# Redesigning a minibinder for a PqqD family protein

The target is a PqqD family protein from Bacillota, or possibly one domain of it. Its binding site spans several strands, their adjoining loops and neighboring helices.

Target sequence: MKLKDTFVTQEMDGEQVMVEADGGFAGMVRSNATAAFIIDQLKTETTKEAILDAMCKKYDAPRAVMAEDVDMVLANLKKIGALDA

Starting minibinder: SRRRRISLSEALEELRRFDLRGSAGLMLAFVRGGVLYYRVEISGVEEEVEVEPTEEEAEEEARIAEDLLREVR

Structure prediction before any mutation:
């Protein structure tokens, strides 16, 4: 899975702003730093397990709690059409 | 599911507060059926939170999105 190339991000004071250039999504996403880290992993082809592995190296939290974070972000990205399978 | 309505500044504060706890959070501004919606999603929180920006806040958000779009073109 990977973030579509038409979605672009910019970092802003510990948050991330994302929009779709010339795409079907009419809107904007602001992500806190935790959600932004997950989105950054998706800028290359990856899997949920690889994202979780990267989170485990950065955060000191239970893997199951971080899996909830990943699931929430992926579900919302899918809703707005931001993910390539 | 329970709905709650907050200002844009309150929504940004919630995103920061939950980030300090390591909880992923998103604020989504999107158009659905010709209506602009702002919504906050925070991991582990099932409550639906609706965001009501002031006119000034909405203009600033639109400027940010426009500036980002201009940079990629």
């Amino acid at each position: 899975m990977k973030l579509k190339d038409t979605f672009v991000t910019q970092e802003m004071d510990g948050e991330q702003v994302m929009v779709e250039a010339d795409g079907g999504f009419a809107g904007m996403v602001r992500s806190n730093a935790t959600a932004a880290f997950i989105i950054d992993q998706l800028k290359t082809e990856t899997t949920k397990e690889a994202i979780l592995d990267a989170m485990c190296k950065k955060y000191d939290a239970p893997r199951a709690v971080m899996a909830e974070d990943v699931d929430m972000v992926l579900a919302n990205l899918k809703k707005i059409g931001a993910l390539d399978a | 599911s329970r709905r709650r309505r907050i200002s844009l500044s309150e929504a940004l504060e919630e995103l920061r507060r939950f980030d300090l706890r390591g909880s992923a959070g998103l604020m989504l501004a999107f158009v659905r059926g010709g209506v602009l919606y702002y919504r906050v999603e925070i991991s582990g929180v099932e409550e639906e939170v609706e965001v009501e920006p002031t006119e000034e806040e909405a203009e600033e958000e639109a400027r940010i999105a426009e500036d980002l779009l201009r940079e990629v073109r």

The 73-residue binder began with its second strand paired to the target's backbone between Ala26 and Asn32. Its first helix met target Asn32 to Thr34, and its second lay across target Val8, Val19 and Met28. All structures and outcomes here were computed, and no affinity was measured. Each design was built on, and compared with, the best so far: the current lead.

## A24R

Predicted affinity was lower with A24R. In a binder loop, Ala24 had nestled against target Thr34, Ala35 and Asp69, with a backbone hydrogen bond to the last. Arginine instead reached target Val65 and formed a salt bridge with Asp69, but the binder shifted and lost hydrogen bonds to target Asn32 and Thr34. It was probably too large for the space.

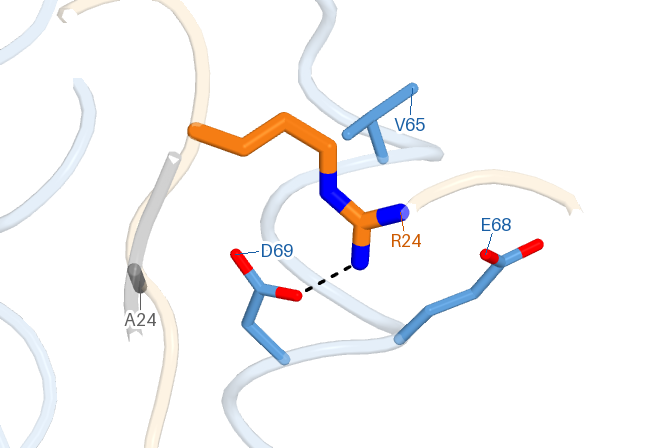
A24R near target Val65 and Asp69, with the old binder overlaid on the new pose (old side chain gray, new orange, target blue). Dashes in these pictures mark polar contacts in a single prediction; only those that persist from model to model count as bonds in the text.

## M27F and L28I

Together, M27F and L28I made a poorer predicted binder. Binder Met27 had paired with and rested against target Arg30, while Leu28 touched target Val29. No reliable pose emerged, so contacts cannot explain the decline.

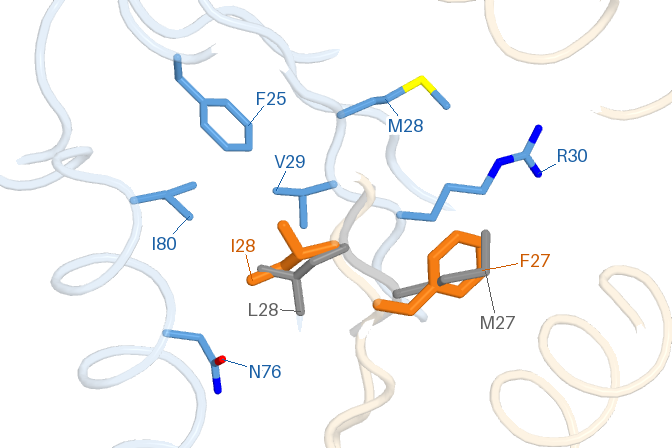
M27F and L28I near target Val29, Arg30 and Asn76.

## E61I

The calculation disfavored E61I. Isoleucine preserved the second helix's contact with target Met28 but gave up the salt bridge to target Arg30, suggesting that this charge pair was useful.

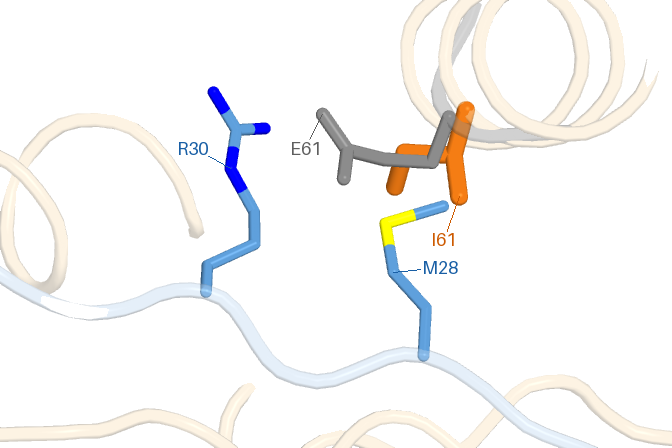
E61I beside target Met28 and Arg30.

## E41R

E41R was inferior by the score. On the binder's third strand, Glu41 had only grazed target Met72 and Asn76. Arginine gained a hydrogen bond to Asn76, but repulsion from nearby target Lys79 may have outweighed it.

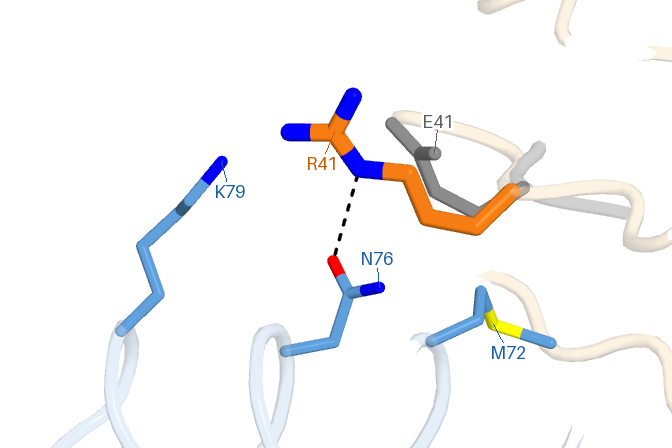
E41R with target Met72, Asn76 and Lys79.

## L15E and M27W

With L15E and M27W, predicted affinity was far lower. Binder Leu15 and Met27 had made backbone hydrogen bonds to target Asn32 and Arg30, respectively. The new complex was too uncertain to show whether the added charge, the bulky ring or both were responsible.

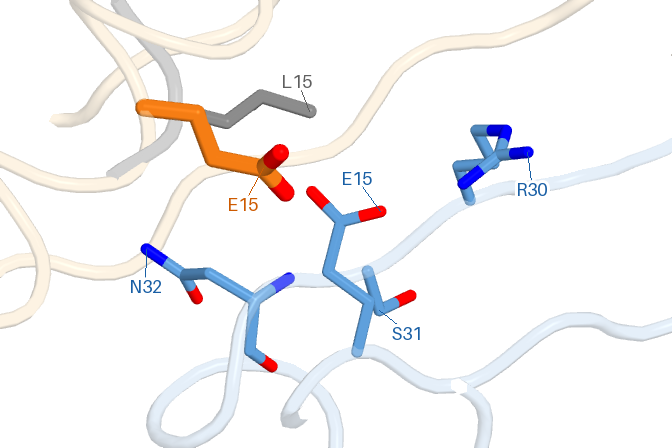
L15E near target Glu15, Arg30 and Asn32.

## F18I

F18I gave a poorer predicted binder. Both residues merely brushed target Asn32 from the first helix, leaving the result unexplained by contacts.

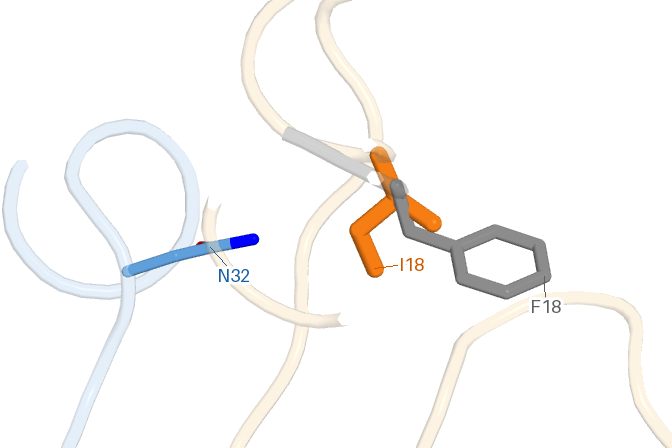
F18I beside target Asn32.

## F18L, S23D, L26F and V31I

The combination of F18L, S23D, L26F and V31I was disfavored by the calculation. Binder Phe26 reached target Leu77 but lost leucine's contacts with Ser31 and Ala35, while binder Asp23 put a negative charge near target Asp69. Either could have hurt. The other two changes left their own contacts as before.

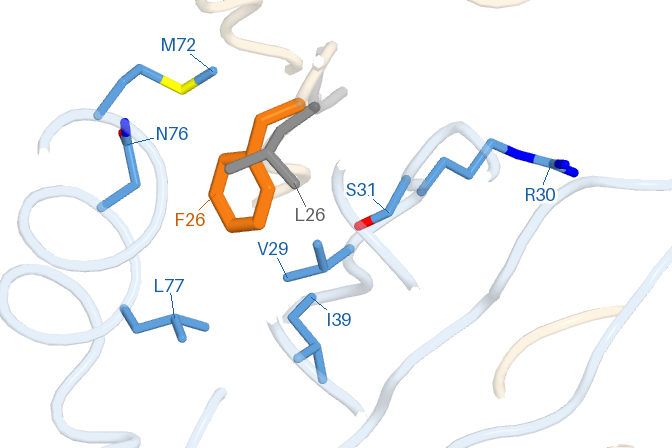
L26F among target Val29, Ser31, Met72, Asn76 and Leu77.

## A29P and A65I

Pairing A29P with A65I made predicted affinity far higher, and this design replaced the starting sequence as the current lead. Proline has no amide hydrogen to donate, and the backbone bond from binder position 29 to target Met28 disappeared, as did that between binder Val31 and target Ala26. In exchange, the ring fitted along target Phe25 through Val29.

Binder Ile65 extended alanine's contact with target Met28 to Val19 and Gly27, and binder Leu28 gained target Asn76 and Ile80. Broader packing apparently outweighed the lost bonds, though this design alone could not separate the two changes.

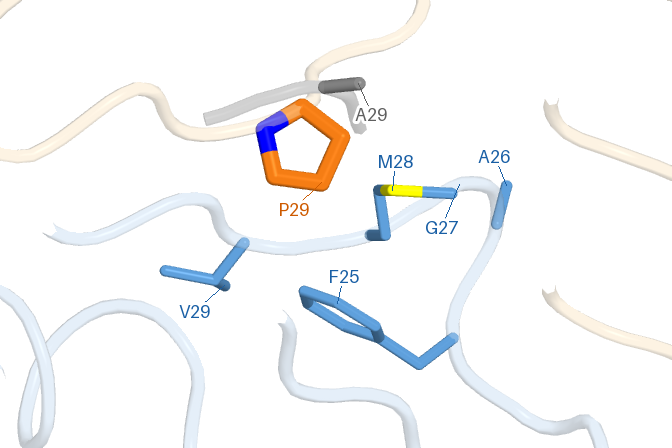
A29P alongside target Phe25 through Val29.

## F18R, V31F, E41F and L68F

The design with F18R, V31F, E41F and L68F was superior by the score, and all four were carried forward. Binder Phe68 kept leucine's contacts with target Val8, Gln10 and Val19 and added Thr9, Val17 and Met18. From positions that had made only glancing contact, binder Phe31 settled on target Ala26 and Gly27, and binder Phe41 on target Asn76. Binder Arg18 stayed peripheral. The broad aromatic rings plausibly covered the surface more fully, but no change was tested alone.

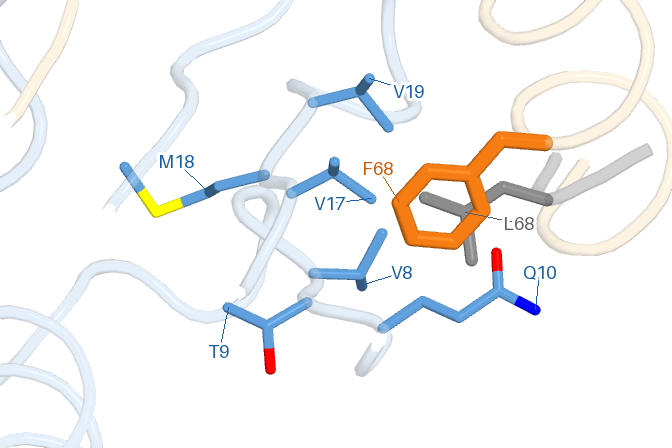
L68F against target Val8 to Gln10 and Val17 to Val19.

## D19Y and P29T

D19Y with P29T produced a much poorer predicted binder. Binder Asp19 had hydrogen-bonded to target Asn32, Ala33 and Thr34 at the start of a helix, where exposed backbone amides suit a carboxylate. Tyrosine only leaned on Ala33. Binder Thr29 restored the backbone bond to target Met28 but surrendered proline's packing. Both losses may have mattered.

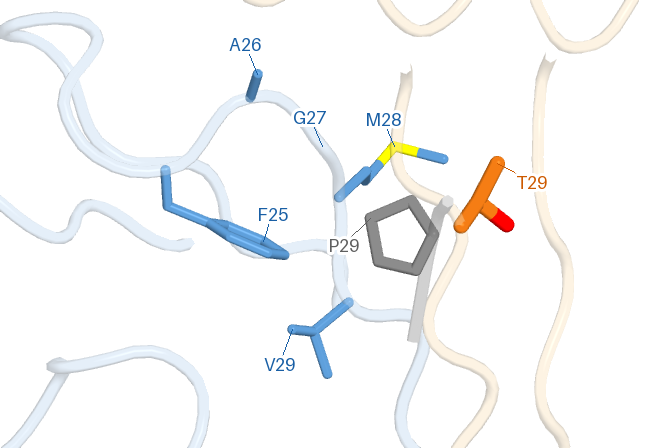
P29T alongside target Phe25 through Val29.

## G25F

Predicted affinity fell with G25F. The new ring lay against target Asn32 and the backbone pairing there survived, but binder Leu15 lost its hydrogen bond to that residue, and binder Leu28 left target Ile80. The bulk may have disturbed the surrounding fit.

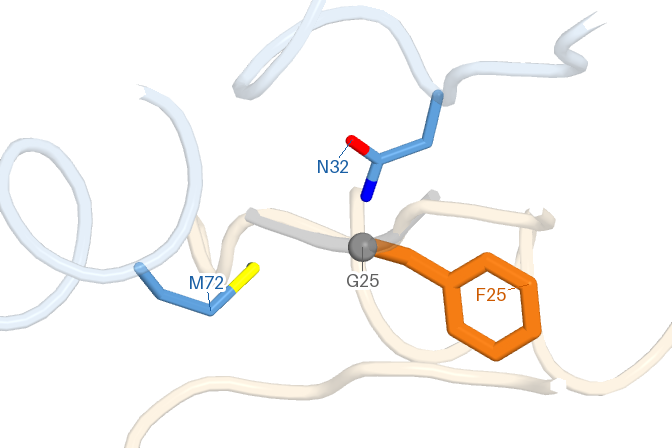
G25F near target Asn32 and Met72.

## L15H, E61R, I65K and F68Y

The calculation strongly disfavored L15H, E61R, I65K and F68Y together. Binder His15 kept leucine's contacts, but Arg61 lost the salt bridge to target Arg30. Binder Lys65 moved from target Gly27 and Met28 to Val19 through Ala21. Binder Tyr68 reached target Asp5 and Ala21, retaining only Val8 of phenylalanine's partners. Added charge and polarity probably suited this largely hydrophobic face poorly.

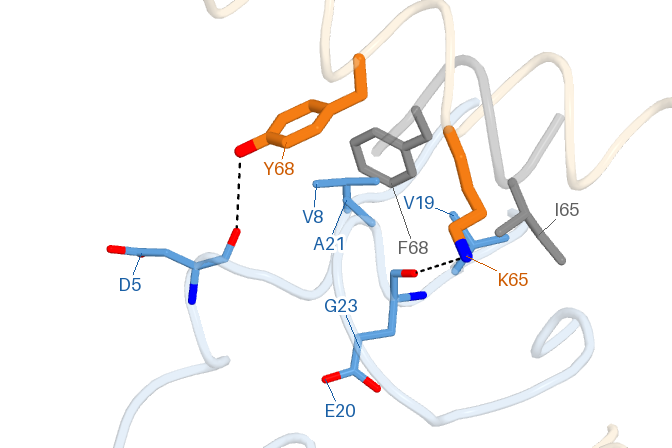
F68Y and I65K near target Asp5, Val8, Val19 and Glu20, with the old binder overlaid on the new pose.

## G25A

G25A yielded a better predicted binder and became the current lead. Alanine kept glycine's backbone bonds to target Asn32, while binder Leu12 and Leu15 gained contacts with target Arg30 and Ser31, respectively. A methyl group may have steadied the strand without the disturbance of a phenyl ring.

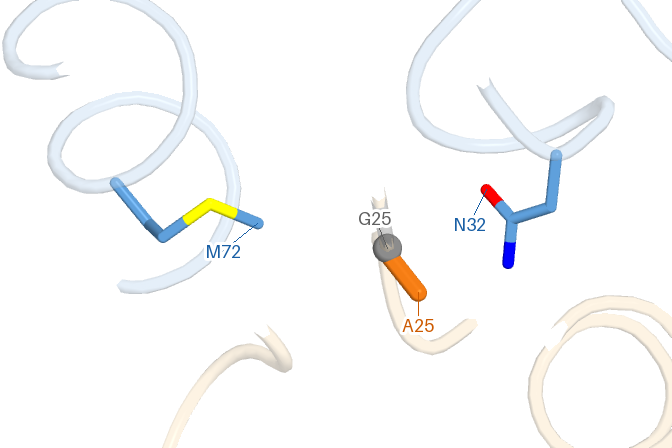
G25A near target Asn32 and Met72.

## I65A and E71K

After I65A and E71K, predicted affinity was about the same, and neither was kept. Binder Ala65 lost target Gly27 but retained Met28, and position 71 still hardly reached target Gln10. Isoleucine thus looked dispensable here, hinting that proline had supplied much of their earlier joint gain.

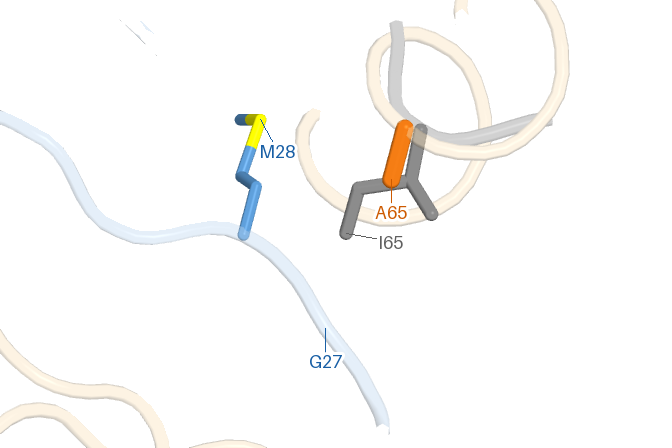
I65A beside target Gly27 and Met28.

## L8M, L12M, A24I and L26E

Combining L8M, L12M, A24I and L26E was far inferior by the score. The methionines changed little locally, but the binder shifted. Its Ile24 left alanine's niche by target Thr34, Ala35 and Asp69, and its Glu26 abandoned leucine's place against target Met72 and Val73 for Phe25 and Ile80. Crowding at position 24 and the cost of burying a charge at 26 are plausible causes.

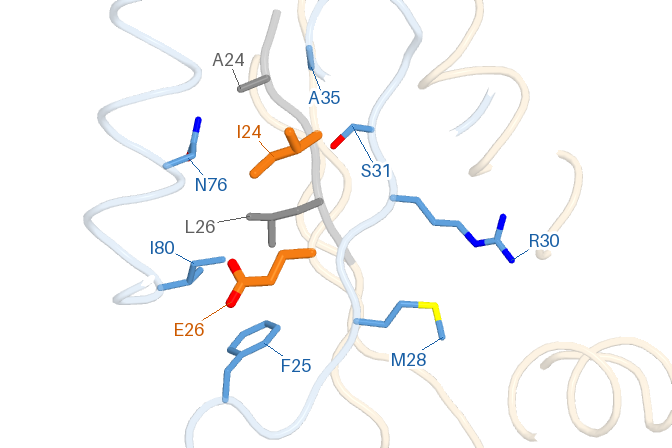
A24I and L26E near target Phe25, Ser31, Asn76 and Ile80, with the old binder overlaid on the new pose.

## E71K

On its own, E71K was level with the current lead by the score and was not retained. Both side chains only skimmed target Gln10, which probably explains the indifference to charge.

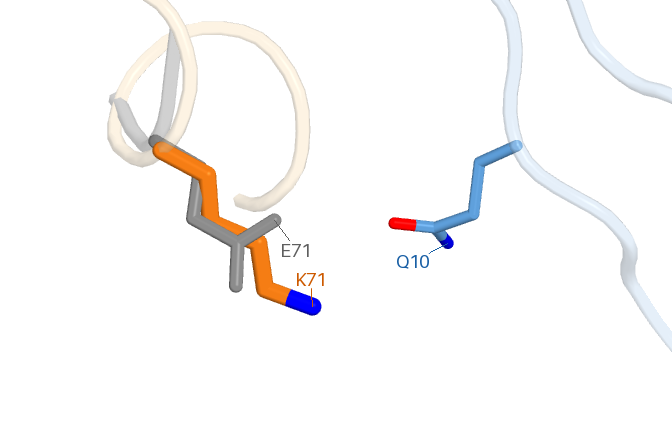
E71K beside target Gln10.

## L28I

The calculation neither favored nor disfavored L28I, so leucine stayed. Isoleucine held on to target Val29 and Asn76 but lost Ile80. This tolerance points toward M27F as the trouble in the earlier pair, although the surrounding sequence had since changed.

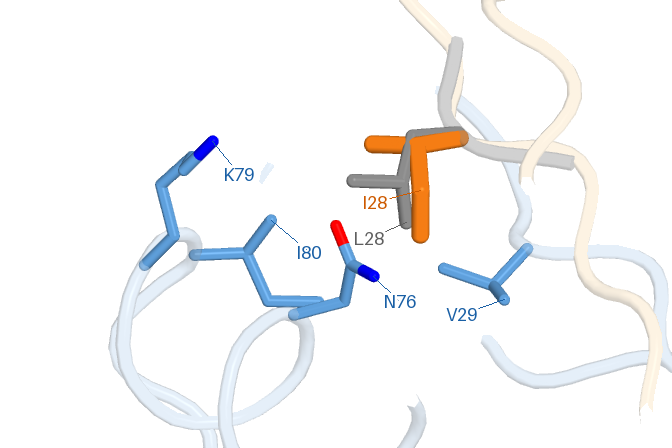
L28I among target Val29, Asn76 and Ile80.

## What the target wants from a binder

The best design carried F18R, G25A, A29P, V31F, E41F, A65I and L68F, and its predicted affinity was far higher than at the start.

Final sequence: SRRRRISLSEALEELRRRDLRGSAALMLPFFRGGVLYYRVFISGVEEEVEVEPTEEEAEEEARIIEDFLREVR

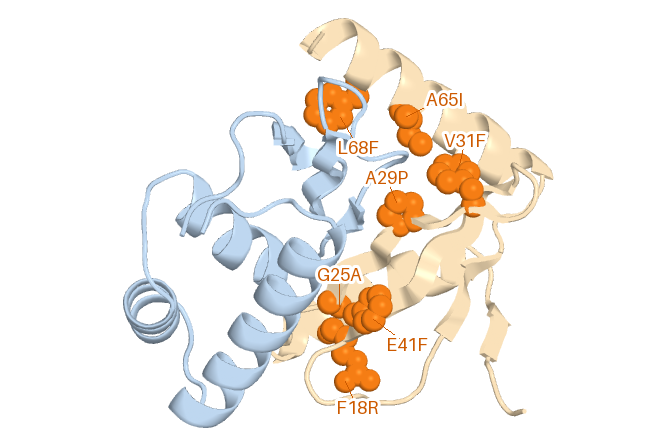
The final complex, with the target pale blue, the binder pale orange and side chains that differ from the start as orange spheres.

The predictions favor a binder strand paired with target Arg30 and Asn32, with small alanines at binder positions 24 and 25, leucine at 26, methionine at 27, leucine or isoleucine at 28, and proline at 29 against the target's loop. They also favor two acidic anchors: binder Asp19 at target Asn32 to Thr34, and binder Glu61 opposite target Arg30. Phenylalanines at binder positions 31, 41 and 68 were favored as a group, alongside Arg18, with Phe68 spread across the target's strands. Alanine at 65 and lysine at 71 were tolerated.

The calculations argue against bulky side chains at binder positions 24 and 25, arginine near target Lys79, and loss of the Arg30 salt bridge. Less certainly, because these changes came in combinations, they discourage aromatics at binder positions 19 and 27 and charges at 26 and 65.